The target is a GHMP kinase N-terminal domain-containing protein from Archaea.

Target sequence: MGILGKGTAHGACSLLHAAGLQMGASLALDLPVTVRLRDNPPKNEVEDPDELLPAVINAWQEFGHSLPKGDLHWMVNSKVPQRQGLKSSAAIAVAAIRALADATDTELEITQIIDMAVMAQRTSGVSITGSADDAWATATEGWKLVDPNVPAAEGVLLEGTGPISEEWYVLILLREERKERPDADSFAWHQQGFQQALNALQDGNELVCLTWNGRAMAGVLNDHIGRRLTNDAFVNGGRAAGITGSGNAIVIFTPSVSEPIYNRIKGWYESRAKDCELIETKVLNPPPVEESDNNE

Starting minibinder sequence: MKAIVKFDDLAIYRLDNGKPAMIDLELVSPGKYNVKIHLVNLDELGGSEEIFDEEIYIPDTVKTERLMEKLAKKVEEETS

All structures and binding outcomes described here are computed predictions, and none comes from an experiment.

## Step 1: E26R/L27V

In the binder's third strand, Glu26 hydrogen-bonds to target His224 and lies against His224 and Arg227, while Leu27 grazes target His190. When E26R/L27V is introduced, predicted binding is essentially unchanged, and the starting design remains the current lead. Arg26 loses the hydrogen bond but keeps the packing, and Val27 meets target Trp189. Tolerance of a charge reversal suggests that the acid at position 26 is dispensable.

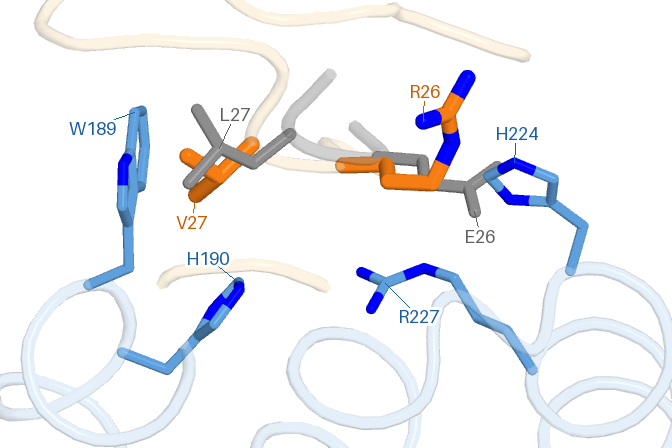
E26R/L27V with target Trp189, His190, His224 and Arg227, showing old side chains in gray, new ones in orange and target residues in blue. Throughout, dashed lines are the polar contacts of just the one model drawn; the description keeps to bonds found in a majority of the models.

## Step 2: D24E/E26M

Binder Asp24, on the same strand, forms salt bridges with target Arg215 and Arg227 and a hydrogen bond with Asn231. Here it changes along with Glu26. The D24E/E26M variant is predicted to bind worse and is set aside. It cannot be placed reliably on the target. Glutamate keeps the charge but reaches farther, which may disturb the polar network, although Met26 could also contribute.

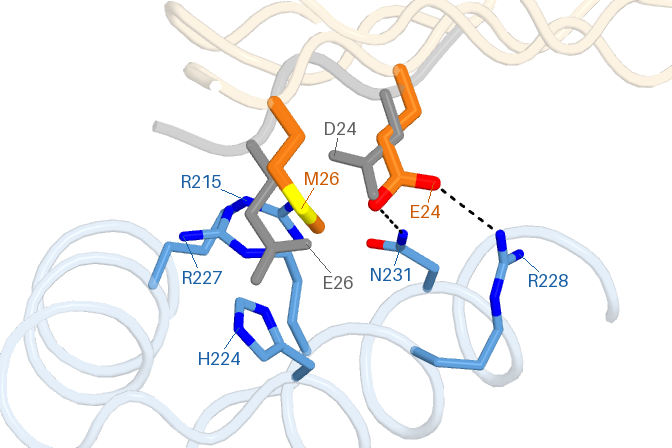
D24E/E26M with target Arg215, His224, Arg227, Arg228 and Asn231.

## Step 3: L45R/G46T

In a binder loop, Leu45 rests against target Arg264, Gly267 and Trp268, and the Gly46 backbone hydrogen-bonds to target Arg272. After L45R/G46T, predicted affinity is on a par with the current lead, which stays in place. Neither new residue holds a lasting contact, and binder Glu26 no longer packs against target His224. The loop's original contacts apparently contribute little.

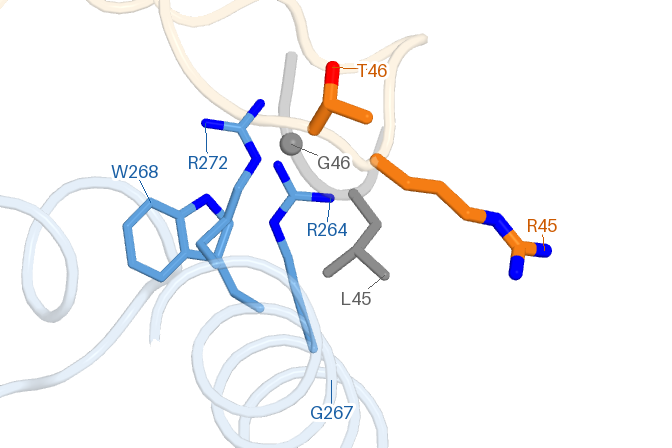
L45R/G46T with target Arg264, Gly267, Trp268 and Arg272.

## Step 4: V5F/F7Y/L10R/L25Y

Binder Val5, Phe7 and Leu10 cover a largely nonpolar patch: Val5 touches target Phe234, Phe7 touches Thr211 and Trp212, and Leu10 touches Arg215, Asn231 and Phe234. The backbone of binder Leu25 hydrogen-bonds to target Arg227. Changing all four makes the modelled hold much looser, so the variant is dropped. No dependable binding geometry emerges. Arg10 may be repelled by target Arg215, but crowding by the larger aromatic side chains is also plausible.

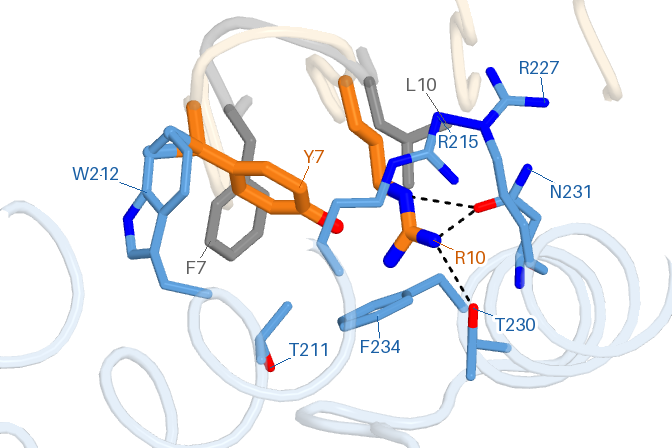
F7Y and L10R with target Thr211, Trp212, Arg215, Arg227, Thr230, Asn231 and Phe234.

## Step 5: F7M/D9L

Binder Phe7 contacts target Thr211 and Trp212, and the nearby loop residue Asp9 forms salt bridges with target Arg215 and Arg227. The predicted outlook for F7M/D9L is negative, and the current lead is kept. The variant's position on the target is uncertain. Leucine cannot pair with arginine as a carboxylate does, making D9L the likelier cause, though it is not tested alone.

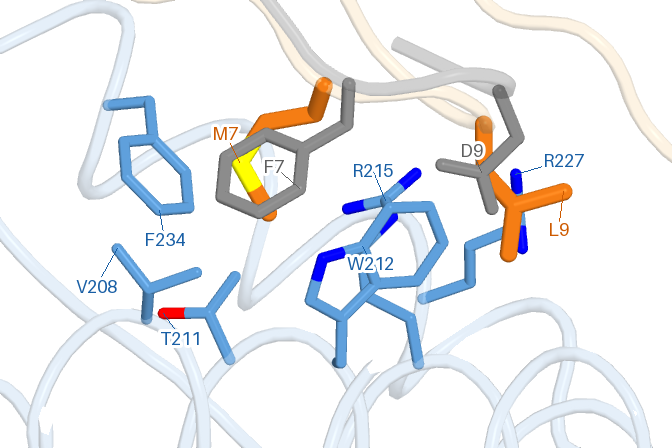
F7M/D9L, overlaid on the earlier design's pose, with target Val208, Thr211, Trp212, Arg215, Arg227 and Phe234.

## Step 6: F7L/E26K/L27M/P30Y

Binder Phe7, Glu26 and Leu27 change together with Pro30, a loop residue that sits against target Trp189. When these mutations enter the current lead, predicted binding is greatly weakened, and they are discarded. No convincing complex forms in the model. Since a positive residue at 26 is tolerated in step 1, suspicion falls more on the others, including the replacement of a compact, rigid proline with bulky tyrosine.

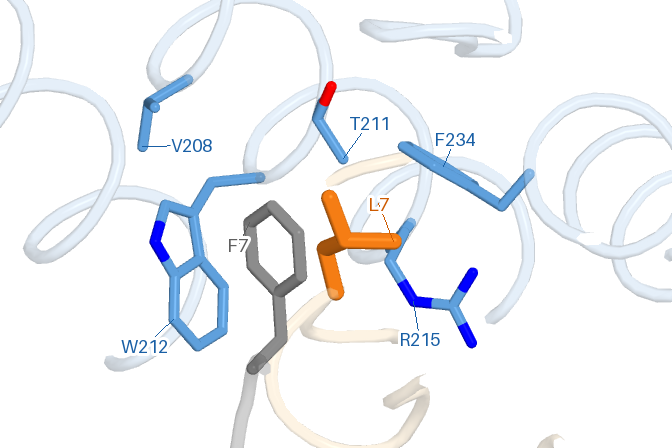
F7L, overlaid on the earlier design's pose, with target Val208, Thr211, Trp212, Arg215 and Phe234.

## Step 7: H38V/L45P

Binder His38, in the fourth strand, has no persistent target contact, while Leu45 lies against target Arg264, Gly267 and Trp268. The H38V/L45P variant is predicted to bind far better and becomes the current lead.

Val38 packs against target Arg228, and the Pro45 backbone hydrogen-bonds to target Ser271. Further contacts appear between binder Pro20 and target Val235, binder Val40 and target Trp268, and binder Ser48 and target Arg228. Valine favors strands and proline restricts loops, so either or both may settle this region into a better fit.

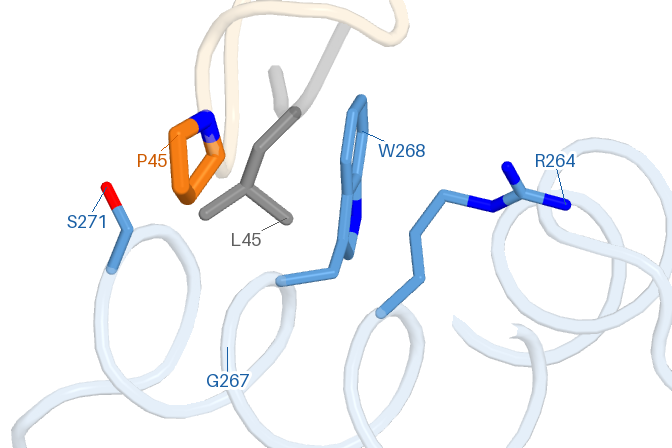
L45P with target Arg264, Gly267, Trp268 and Ser271.

## Step 8: F7M/G47E

Binder Phe7 now touches target Thr211, Trp212 and Phe234, and loop residue Gly47 brushes target Trp268. After F7M/G47E, the binder shows a predicted loss of affinity, and neither mutation is kept.

Met7 contacts target Thr211, Arg215 and Phe234, while Glu47 finds no stable partner. Binder Pro45 gains packing against target Trp268 and Arg272, and binder Leu10 against Phe234, but binder Met22, Val38 and Val40 lose packing. Replacing the flexible glycine may reshape the loop at its neighbors' expense.

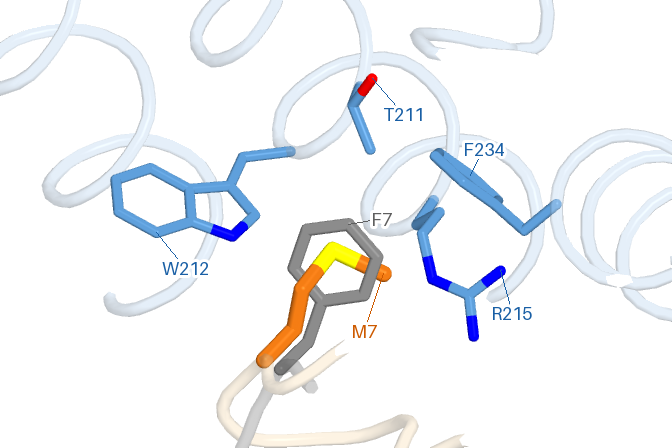
F7M with target Thr211, Trp212, Arg215 and Phe234.

## Step 9: D8F/G46Q

Binder Asp8 hydrogen-bonds to target Gln196 and rests on Trp212, while Gly46 only skims target Trp268, Ser271 and Arg272. With D8F/G46Q, the computed hold is much looser, and the current lead stands. The model yields no trustworthy placement. Phenylalanine cannot make the aspartate's hydrogen bond, a plausible cause given that position 46 accepts threonine in step 3, albeit in a different loop sequence.

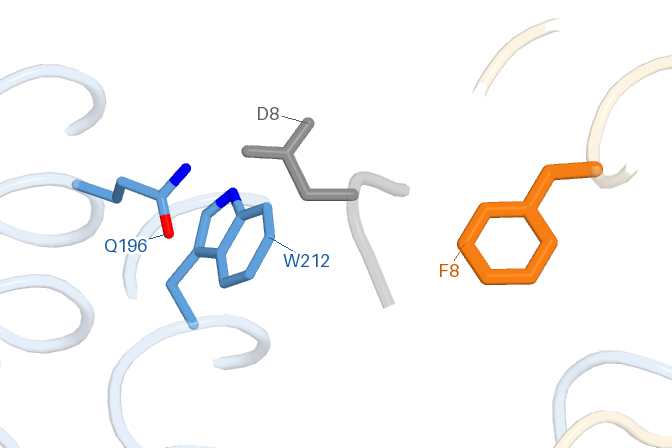
D8F, overlaid on the earlier design's pose, with target Gln196 and Trp212.

## Step 10: F7M/K19L/P20L/S29G

Binder Phe7, on the nonpolar patch, changes with three residues of the third strand. Lys19 makes no regular contact, Pro20 packs against target Val235, and Ser29 grazes target Trp189. The predicted outlook for F7M/K19L/P20L/S29G is positive, and it becomes the current lead.

Met7 lies against target Trp212 and Arg215. Leu19 stays clear of the target, and Leu20 and Gly29 touch it only lightly. Binder Leu10 gains packing with target Phe234, and binder Ser48 with Trp268. Removing a proline may regularize the strand, but no mutation is isolated. Met7 is evidently acceptable here, which points toward its partners as the problem in steps 5 and 8.

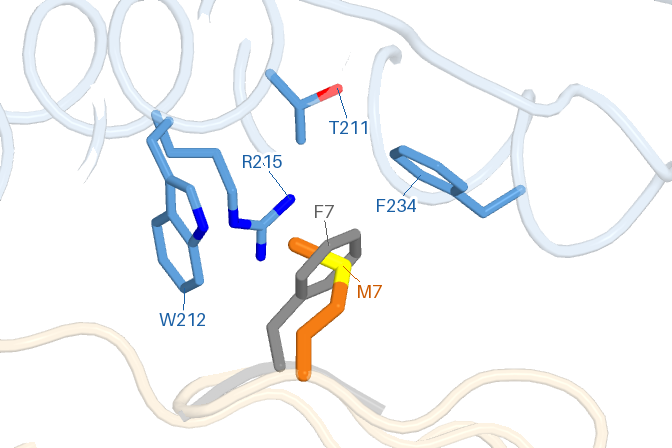
F7M with target Thr211, Trp212, Arg215 and Phe234.

## Step 11: D8V/M22I

Binder Asp8 still engages target Gln196 and Trp212, and Met22, in the third strand, contacts target Asn231 and Val235. When D8V/M22I is introduced, predicted binding is sharply weakened, and the variant is rejected.

Val8 merely brushes Gln196, and Ile22 retains only Val235. Binder Val5 and Met7 gain packing, but binder Asp9 and Ser48 lose their packing on target Trp212 and Trp268, and the bond from Pro45 to target Ser271 disappears. Together with step 9, this suggests that a nonpolar residue cannot stand in for Asp8.

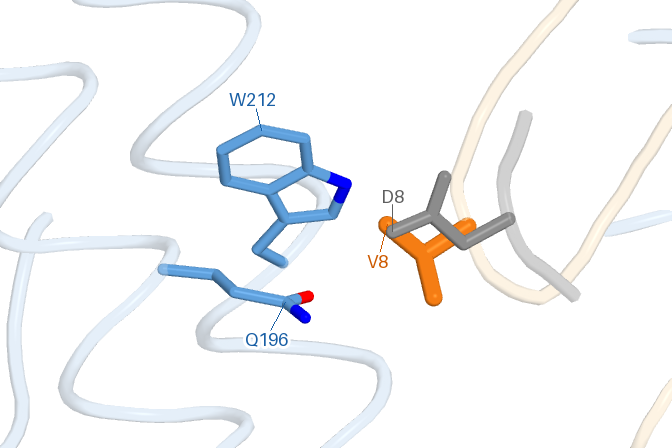
D8V with target Gln196 and Trp212.

## Step 12: M22T/V40S

Binder Met22 lies against target Asn231 and Val235, and Val40, in the fourth strand, against target Val235 and Trp268. The M22T/V40S variant is predicted to bind better and takes over as the current lead.

Both smaller, polar residues make only glancing contact. Binder Met7 also loses packing with target Arg215, Leu10 with Phe234, and Leu25 its backbone bond to Arg227. The contacts do not explain the gain.

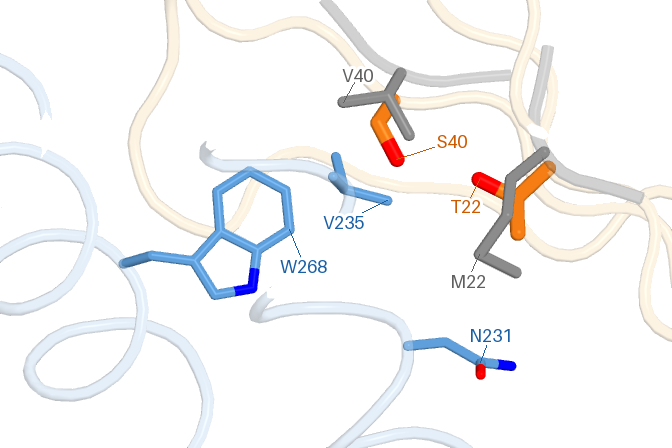
M22T/V40S with target Asn231, Val235 and Trp268.

## Step 13: L25F/P30A

Binder Leu25 now only grazes target Arg227, while Pro30 still rests on target Trp189. After L25F/P30A, the binder shows a large predicted loss of affinity, and the current lead is retained.

The Phe25 backbone hydrogen-bonds to Arg227, but Ala30 leaves Trp189 and the binder shifts. Binder Met7, Leu10 and Thr22 gain some packing, while contacts from Asp9, Leu10 and Ile12 to target Trp212, Asn231 and Val235, respectively, are lost. Pro30 may help position the binder, though the bulk of Phe25 could also drive the movement.

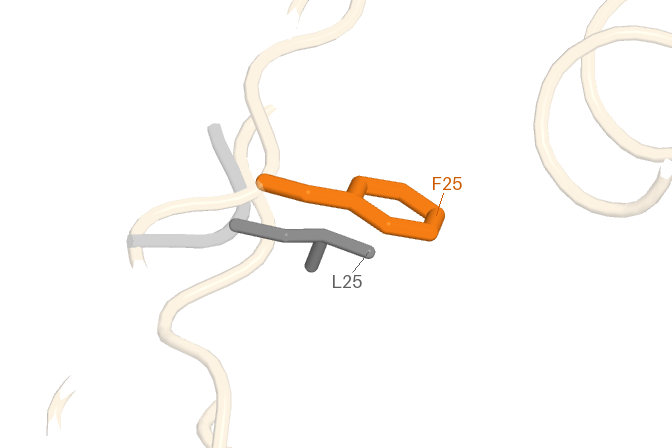
L25F, with no target residue near enough to be drawn.

## Step 14: D24N/E26F/L27I/P30Y

Binder Asp24 pairs with target Arg215, Arg227 and Asn231. Binder Glu26 lies against target Arg227, Leu27 brushes His190, and Pro30 contacts Trp189. Changing all four leaves the modelled hold far looser, and the variant is not adopted. Its bound arrangement is unresolved. Asparagine keeps aspartate's size but lacks the charge for salt bridges, and Pro30 is again removed, so either change could account for the result.

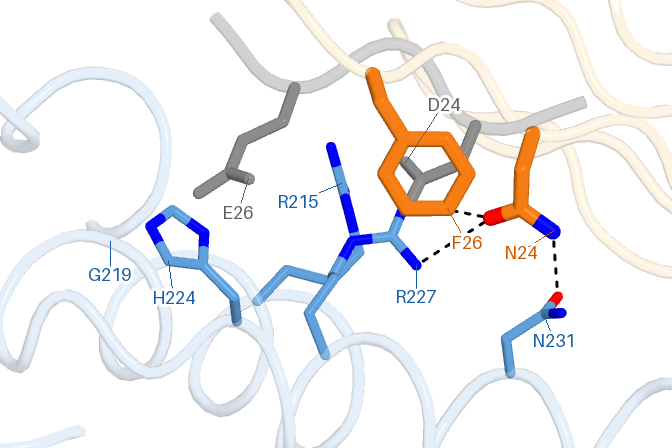
D24N and E26F with target Arg215, Gly219, His224, Arg227 and Asn231.

## The final design

The best design is the lead from step 12, carrying F7M/K19L/P20L/M22T/S29G/H38V/V40S/L45P. It is predicted to bind far better than the start, with a confidently modelled interface.

Final sequence: MKAIVKMDDLAIYRLDNGLLATIDLELVGPGKYNVKIVLSNLDEPGGSEEIFDEEIYIPDTVKTERLMEKLAKKVEEETS

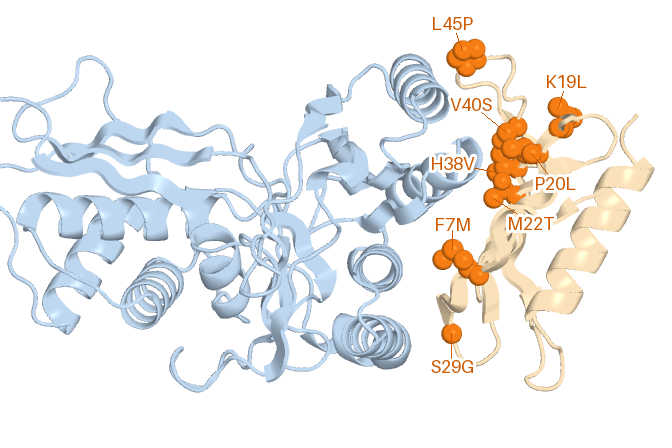
The final complex, with the target in pale blue, the binder in pale orange and side chains that differ from the start as orange spheres.

## What the predictions favor

The predictions favor short acidic side chains at binder positions 9 and 24, facing target Arg215 and Arg227, and an aspartate at 8 to reach target Gln196. Beside them, nonpolar binder residues Met7, Leu10, Ile12 and Leu20 cover the surface formed by target Trp212, Arg215, Asn231, Phe234 and Val235. At the edge, binder Pro30 rests on target Trp189.

The largest predicted gain comes with binder Val38 and Pro45 together, which meet target Arg228 and Ser271, supported by Ser48 near target Arg228, Trp268 and Arg272. Small polar residues suit binder positions 22 and 40 as a pair, and position 26 need not be acidic.

The changes to avoid are replacing binder Asp8, Asp9, Asp24 or Pro30, and perhaps putting an aromatic residue at 25, arginine at 10 or glutamate at 47. Every variant with one of these is predicted to bind worse, although each also carries other mutations, so the individual assignments remain inferences.